Engineer: A cysteine flanked by serines sits on a strand at this site on 6-carboxy-5,6,7,8-tetrahydropterin synthase, from the Bacteroidota/Chlorobiota group.

The target sequence: MIFITRREHFSCSHKLENPDLNLNENKEIFGKCNNFHGHNYYLEVTLTGEVNPKSGYVMDLKKLKEIIHSEILNKIDHQYLNELEMFKGIIPTTENMAMVFWKILKEKIKGDGNPVKLFSIKLYETEKNYVEFRGE

The starting minibinder, 83 residues long: GLVRLADKSFEEAKEFLKKVVKRKKLPKEEARKVYSRALFLLIMGSGYGQYSEEDKNEVEAMFEEYYKELEELFKELGAEVIR

Modelled complex:
């Protein structure tokens, strides 16, 4: 079983709040994250699949890069996430971001006649803290 | 220090938003992204996360005021040009 990973970085800002809760509840739950702030993220997208005998690839990593940029990074890099349609009704925590990215990328990952699928999203909020989501 | 950085970040965000709007009418989705970028500039340009407790209340009040001004500018743009 072969796994391939593309790692990218981006910056965005957000405010963590649940609109169904009052001010005190939001401050208690989110603390400092209930204020405007941002992070420098690292995103790792891992695929698995069978090697295509014609190319020797599971997927060309340059093609994977282009998919990640067109579907995710070009839309969110240098943005305030709370105002984006992608996160409407979704608190843009690192966990929810990873799940949103999974949903978007799962629909776009296709082999060239060979089986390929999205294996995991790993999203680093800092160099040390990350979330990993492997689908449902 | 921190007050001056927040003022500079706000003016940059405001000017960015106005310049893009002056140049053309935008579809609603593109206008929302421009607004989102302006807020990013304000938040990230002000040195967020480095507030002393002494400056915290003043900085938060400044951000709230600037956020409201950017929101009103965006609503004005949305009401006139966005479908």
């Amino acid at each position: 079983m072969i796994f391939i990973t593309r790692r990218e970085h981006f910056s965005c800002s957000h405010k963590l709040e649940n609109p169904d809760l009052n001010l005190n509840e939001n401050k208690e739950i989110f603390g400092k994250c209930n204020n405007f702030h941002g992070h420098n993220y690292y995103l790792e997208v891992t695929l698995t699949g069978e090697v295509n005998p014609k190319s020797g690839y599971v997927m060309d990593l340059k093609k994977l890069k282009e998919i990640i940029h067109s579907e995710i990074l070009n839309k969110i890099d240098h943005q305030y996430l709370n105002e984006l349609e992608m996160f409407k009704g979704i608190i843009p925590t690192t966990e929810n971001m990873a799940m949103v990215f999974w949903k978007i990328l799962k629909e776009k990952i296709k082999g060239d006649g060979n089986p390929v699928k999205l294996f995991s999203i790993k999203l680093y909020e800092t160099e040390k803290n990350y979330v990993e989501f492997r689908g449902e | 220090g921190l007050v001056r950085l927040a003022d500079k970040s706000f003016e940059e965000a405001k000017e960015f938003l106005k310049k893009v709007v002056k140049r053309k009418k935008l579809p609603k989705e593109e206008a929302r992204k421009v607004y989102s970028r302006a807020l990013f500039l304000l938040i990230m340009g002000s040195g967020y996360g480095q507030y002393s407790e002494e400056d915290k209340n003043e900085v938060e009040a400044m951000f709230e005021e600037y956020y409201k001004e950017l929101e009103e500018l965006f609503k004005e743009l949305g009401a006139e040009v966005i479908r």

Analyst: The binder's second helix lies across that cysteine, the target's Cys12. Every structure and outcome here is computed, with no experimental check. Each mutant is compared with the working design, the best so far.

Engineer: Do the swaps S36A and E60G make the association less stable?

Analyst: No, predicted stability is about the same, so the working design stays. On helix 2, alanine loses Ser36's hydrogen bond to the target's Gln79 but keeps a backbone-to-backbone bond with the target's Tyr80. The hydroxyl seems dispensable. Glu60, on helix 3, only grazed the target's Asn35.

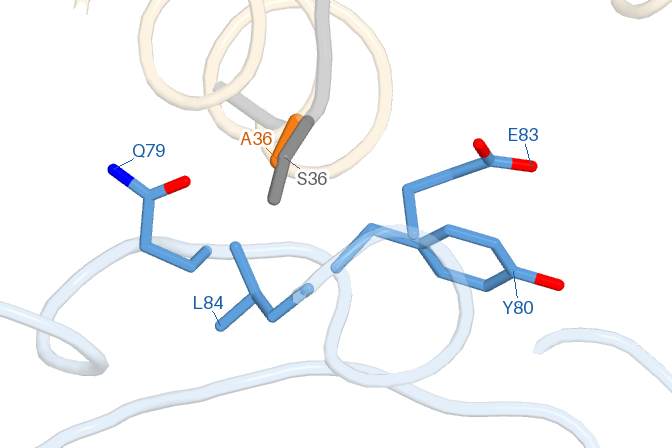
S36A beside the target's Gln79 and Tyr80, with the old side chain gray, the new one orange and target residues blue. Dashes in these pictures mark polar contacts in a single prediction; some don't hold up in repeat predictions, and the text doesn't count them.

Engineer: Does binding get worse or better with S36L and Y48L?

Analyst: Worse, most likely, and the mutant has no reliable placement. Since serine and alanine both fit at 36, leucine may be too bulky so near the target's Tyr80 backbone. The loop swap at 48, where tyrosine brushed the target's His37, could also contribute.

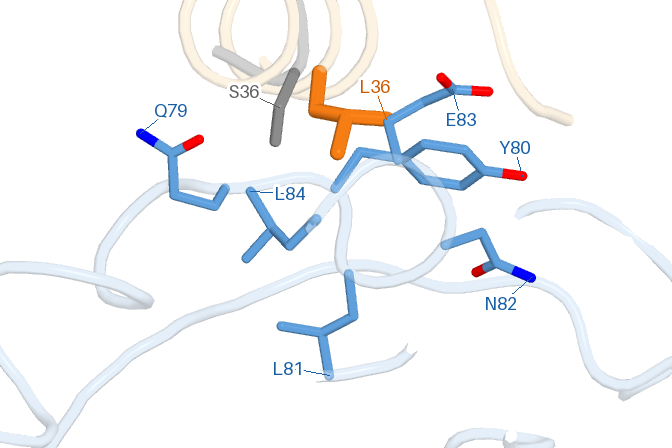
S36L laid onto the earlier pose, near the target's Gln79, Tyr80 and Glu83.

Engineer: How would K33E and R37P change the interaction?

Analyst: They are predicted to weaken it, leaving the pose uncertain. The binder's Lys33 bonded to the target's Asn74 backbone, and its Arg37 rested against the target's His78. Glutamate reverses the charge at 33, and proline may distort helix 2.

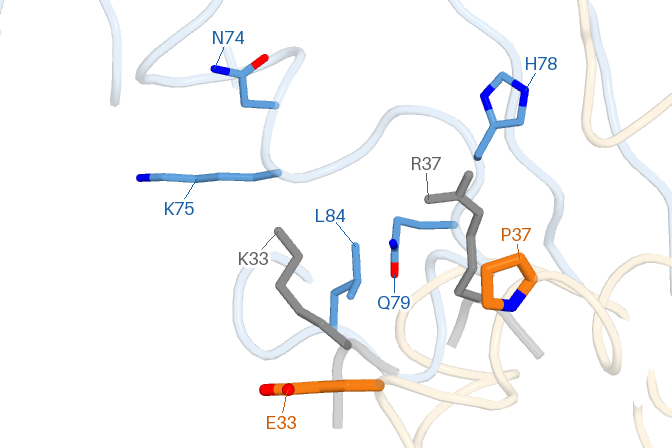
K33E and R37P laid onto the earlier pose, near the target's Asn74, Lys75 and His78.

Engineer: If I introduce K33R, F40Y and L41I, does binding go down?

Analyst: No, predicted binding goes up, and this becomes the working design. The binder's Tyr40 keeps phenylalanine's contacts with the target's Ser11, Cys12, His78 and Gln79, and adds a hydrogen bond to Ser11. That hydroxyl is a plausible cause, though not isolated. The binder's Arg33 keeps lysine's contacts, and position 41 stays off the target.

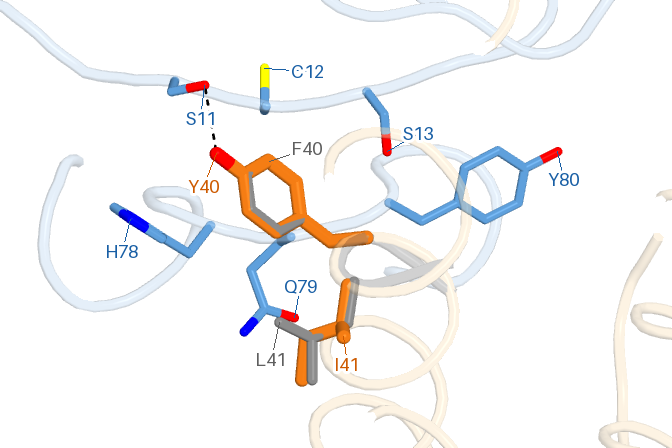
F40Y and L41I, with the target's Ser11, Cys12, His78 and Gln79.

Engineer: Good or bad for binding: R32N, Y48R and F63V?

Analyst: Very bad, in the prediction, with no dependable pose. The binder's Arg32 lay against the target's Glu83, while its Tyr48 and Phe63 both touched the target's Phe36. Removing those rings may leave that hydrophobic loop residue poorly covered.

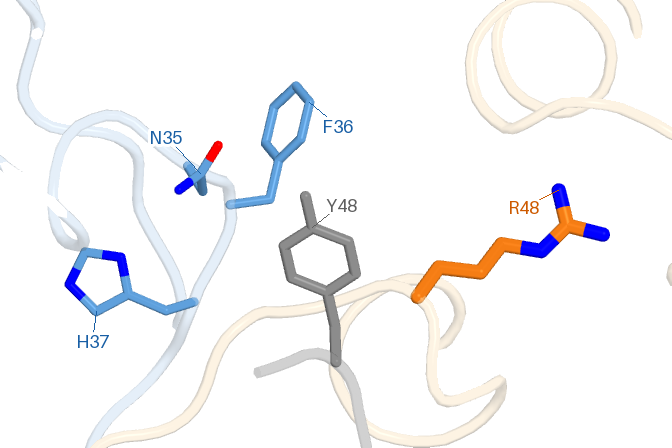
Y48R beside the target's Asn35, Phe36 and His37.

Engineer: I'm worried M44S and I82R might wreck binding. Should I be?

Analyst: Yes, binding is predicted to worsen greatly, and the placement becomes unclear. Met44, on helix 2, reached the target's Ser13 and Gly38, a gap serine is probably too short to fill. The binder's Ile82 bonded to the target's Glu83 through its backbone, so arginine's effect there is harder to judge.

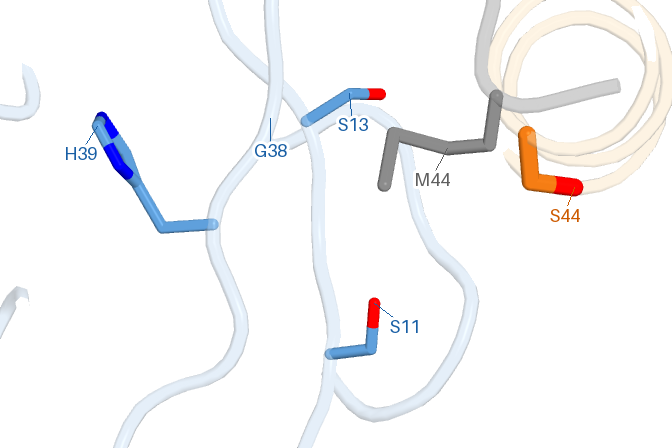
M44S laid onto the earlier pose, near the target's Ser13 and Gly38.

Engineer: Do Y40F, I43G and E54D make the association less stable?

Analyst: Yes, far less stable in the prediction, with no settled pose. The binder's Ile43 nestled among the target's Ser13, Phe36, His37 and Tyr80. Glycine would empty that spot and could loosen the helix. Y40F also removes the hydroxyl that bonded to the target's Ser11, while position 54 had no lasting contact.

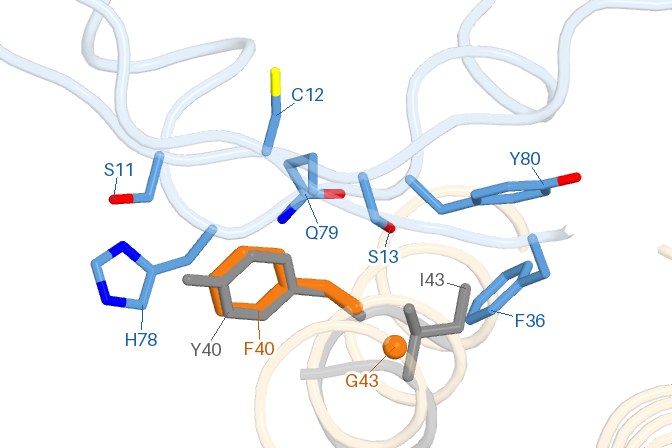
Y40F and I43G, with the target's Ser11, Ser13, Phe36 and Tyr80.

Engineer: Is binding worse or better with Y40F, I43V and E69K?

Analyst: Much worse, most likely, again without a trustworthy pose. Valine is just one carbon smaller than isoleucine. The starting design docked with phenylalanine at 40, which suggests a demanding fit at 43, although the charge reversal at 69, off the interface, could matter too.

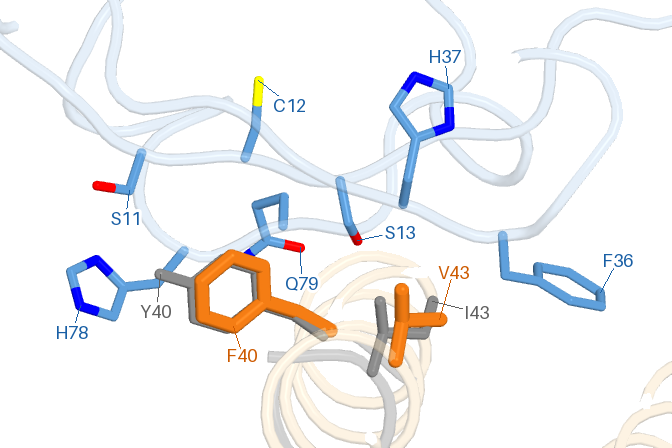
Y40F and I43V, with the target's Ser11, Ser13, Phe36 and His37.

Engineer: How would E29L, R32E and F63D change the interaction?

Analyst: They are expected to weaken it severely, and no clear pose emerges. The binder's Glu29 hardly reached the target's Glu85. R32E puts an acid near the target's Glu83, and F63D replaces a ring against the target's Phe36 with a charge. Either could be costly.

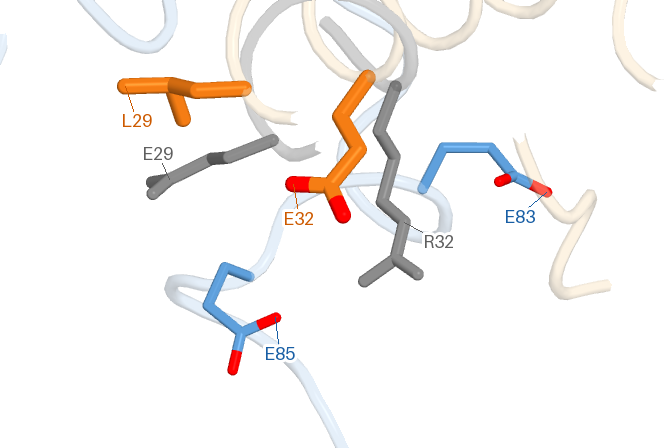
R32E and E29L laid onto the earlier pose, near the target's Glu83 and Glu85.

Engineer: With E60D and Y67R, does binding go down?

Analyst: No, it is predicted to rise, and both helix 3 swaps join the working design. Where glutamate skimmed the target's Asn35, the shorter Asp60 hydrogen-bonds to it and to the target's Phe36 backbone. The binder's Arg67 trades tyrosine's contact with that phenylalanine for a salt bridge to the target's Glu83. The binder's Tyr48 also shifts to bond with the target's Gly38 backbone. Either swap, or both, could be responsible.

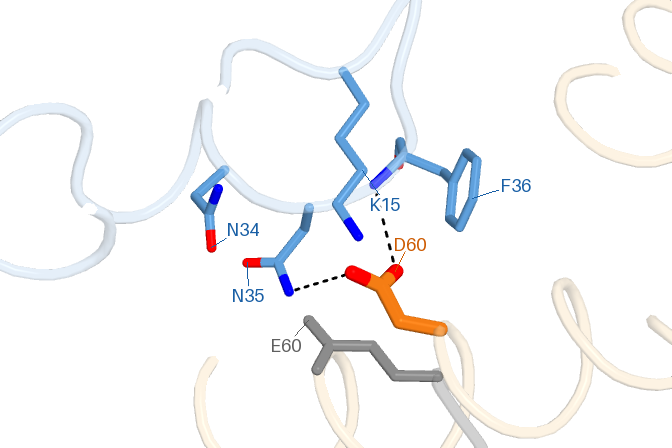
E60D near the target's Asn35 and Phe36, with the old binder laid onto the new pose.

Engineer: Good or bad for binding: M62I and V81I?

Analyst: Good, as modelled, so both are carried forward. Position 62, on helix 3, stays clear of the target, and the binder's loop residue Ile81 only just reaches the target's Glu83. The binder's Arg83 gains a salt bridge to that glutamate, so the benefit may be indirect.

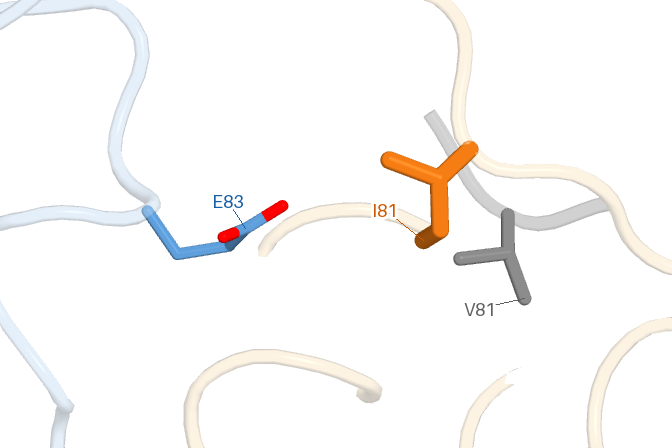
V81I beside the target's Glu83.

Engineer: Should I worry about I43Q, Y48T and K56Q?

Analyst: Yes, binding is predicted to worsen. The binder's Gln43 hydrogen-bonds to the target's Ser13 but loses the target's His37, and a polar amide may suit those aromatic surroundings poorly. Threonine at 48 gives up the bond to the target's Gly38 backbone. Position 56 still touches the target's Asn35, but the binder's Glu53 loses its salt bridge to the target's Lys32.

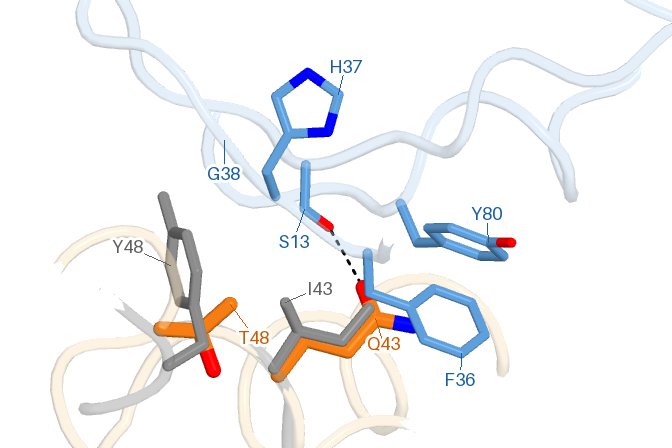
I43Q and Y48T, with the target's Ser13, Phe36, His37, Gly38 and Tyr80.

Engineer: Do L39R, K56Q and R83M make the association less stable?

Analyst: Yes, predicted stability falls sharply. Arg39, on helix 2, keeps leucine's contact with the target's Tyr80 and adds a salt bridge to the target's Glu83, while the binder's Met83 loses one there. Gln56 stays against the target's Asn35, but the binder's Glu53 again parts from the target's Lys32. The new charge pair evidently doesn't offset the other changes.

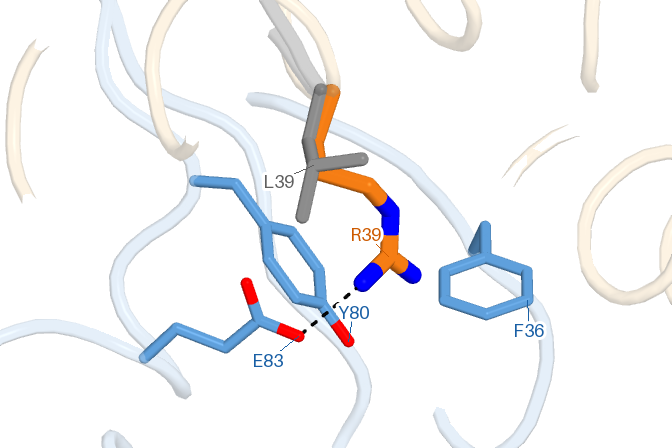
L39R with the target's Phe36, Tyr80 and Glu83.

Engineer: Does binding get worse or better with R33T, Y35R and Y40H?

Analyst: Much worse, most likely. The binder's His40 finds new hydrogen bonds, including to the target's Ser13, but loses the target's Ser11, which both phenylalanine and tyrosine reached. Threonine at 33 leaves the target's Lys75, and arginine at 35 only brushes the target's Glu83, where tyrosine sat closely. Lost packing may outweigh the added bonds.

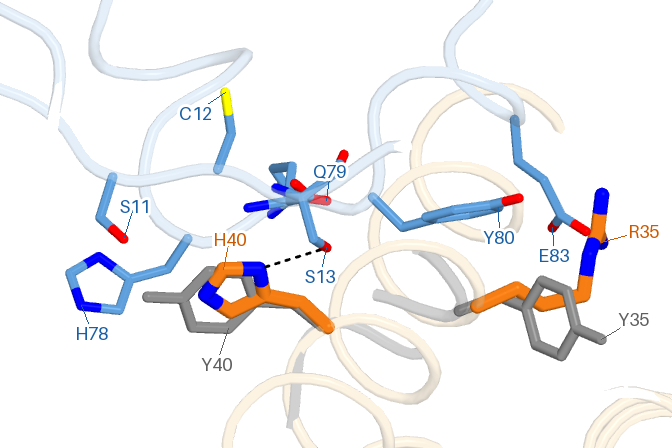
Y40H and Y35R, with the target's Ser11, Ser13, Gln79 and Glu83.

Engineer: How would I43M and R67Q change the interaction?

Analyst: They would weaken it greatly, by prediction. The binder's Met43 retains the target's Phe36 and Tyr80 but loses its Ser13 and His37, so greasiness without isoleucine's branched shape may not suffice. Neutral glutamine at 67 also forfeits the salt bridge to the target's Glu83.

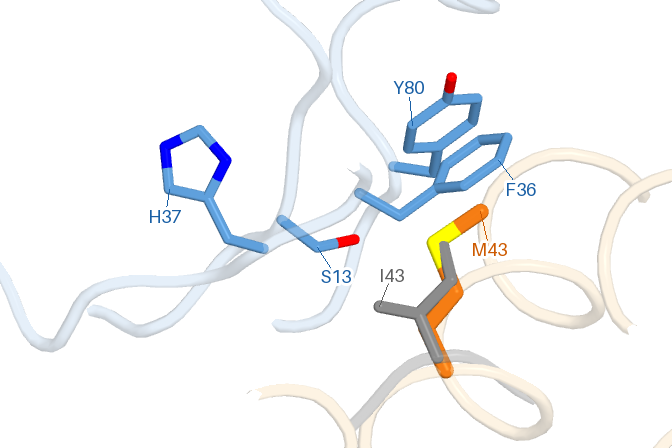
I43M among the target's Ser13, Phe36, His37 and Tyr80.

Engineer: If I introduce K56L, N57D and Y66K, does binding go down?

Analyst: No, computed binding goes up, and these helix 3 swaps enter the working design. The binder's Asp57 turns asparagine's hydrogen bond with the target's Lys27 into a salt bridge and keeps its bond to the target's Asn35. Leucine at 56 stays against that asparagine and adds a backbone hydrogen bond, while position 66 makes no lasting contact. A more negative helix plausibly suits the target's lysines.

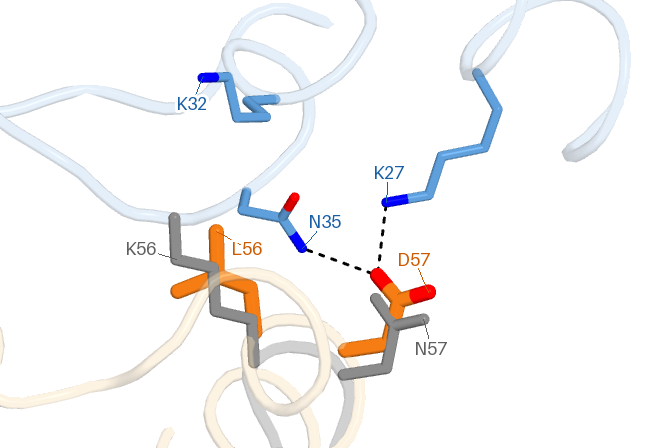
N57D and K56L, with the target's Lys27, Lys32 and Asn35.

Engineer: Good or bad for binding: S9A and E69R?

Analyst: Bad, according to the prediction. Neither position, on helices 1 and 3, holds onto the target before or after, and the contacts don't explain the decline.

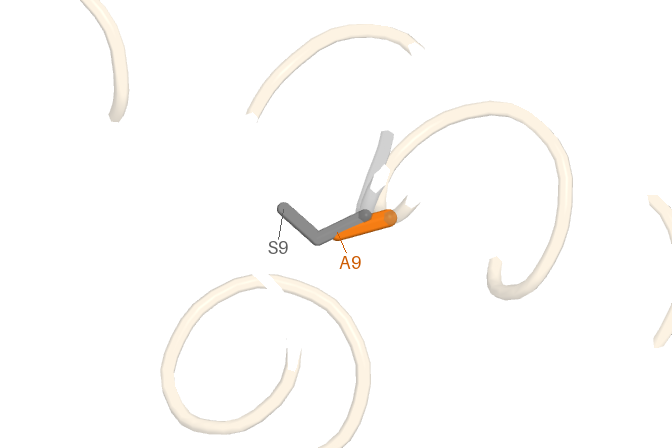
S9A, with no target residue close enough to draw.

Engineer: Might K18R and V59L wreck binding?

Analyst: They are predicted to worsen it. Both sit off the interface, on helices 1 and 3, yet the binder's Glu53 loses the target's Lys32 and its Tyr48 loses the bond to the target's Gly38. The larger leucine may nudge helix 3.

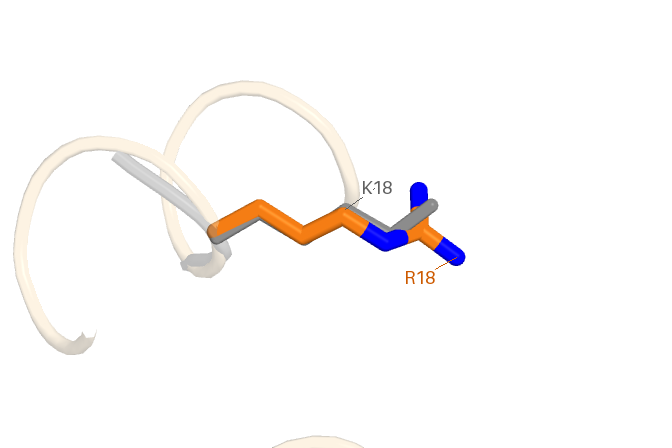
K18R, with no target residue near enough to show.

Engineer: Which design comes out best, and what does this target want?

Analyst: The best, predicted to bind far better than the start and with a confident interface, carries K33R, F40Y, L41I, K56L, N57D, E60D, M62I, Y66K, Y67R and V81I.

Its sequence: GLVRLADKSFEEAKEFLKKVVKRKKLPKEEARRVYSRALYILIMGSGYGQYSEEDLDEVDAIFEEKRKELEELFKELGAEIIR

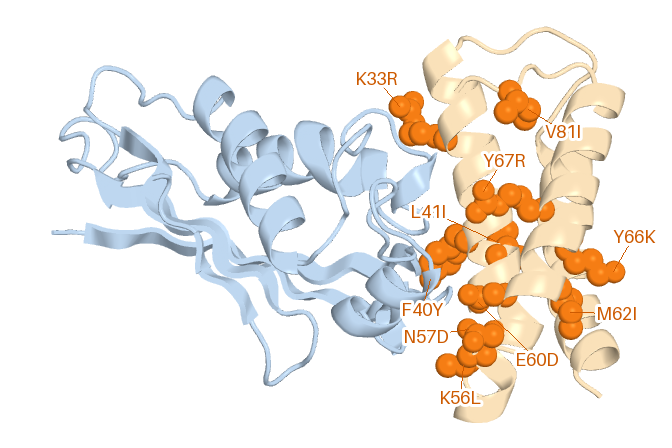
The final complex, target pale blue and binder pale orange, with side chains that differ from the start as orange spheres.

Analyst: Since the swaps came in groups, individual preferences are inferences. On helix 2, the predictions favor a small residue at 36, tyrosine at 40 reaching the target's Ser11, isoleucine at 43 against its Phe36 and Tyr80, methionine at 44, and long basic side chains at 32 and 33. Tyrosine suits loop position 48.

On helix 3, they favor acids at 53, 57 and 60 for the target's Lys32, Lys27 and Asn35, leucine at 56, phenylalanine at 63 against its Phe36, and arginine at 67 for its Glu83. They disfavor bulk at 36, proline at 37, acids at 32, 33 or 63, shrinking or reshaping the side chain at 43, and trading close packing for extra polar bonds.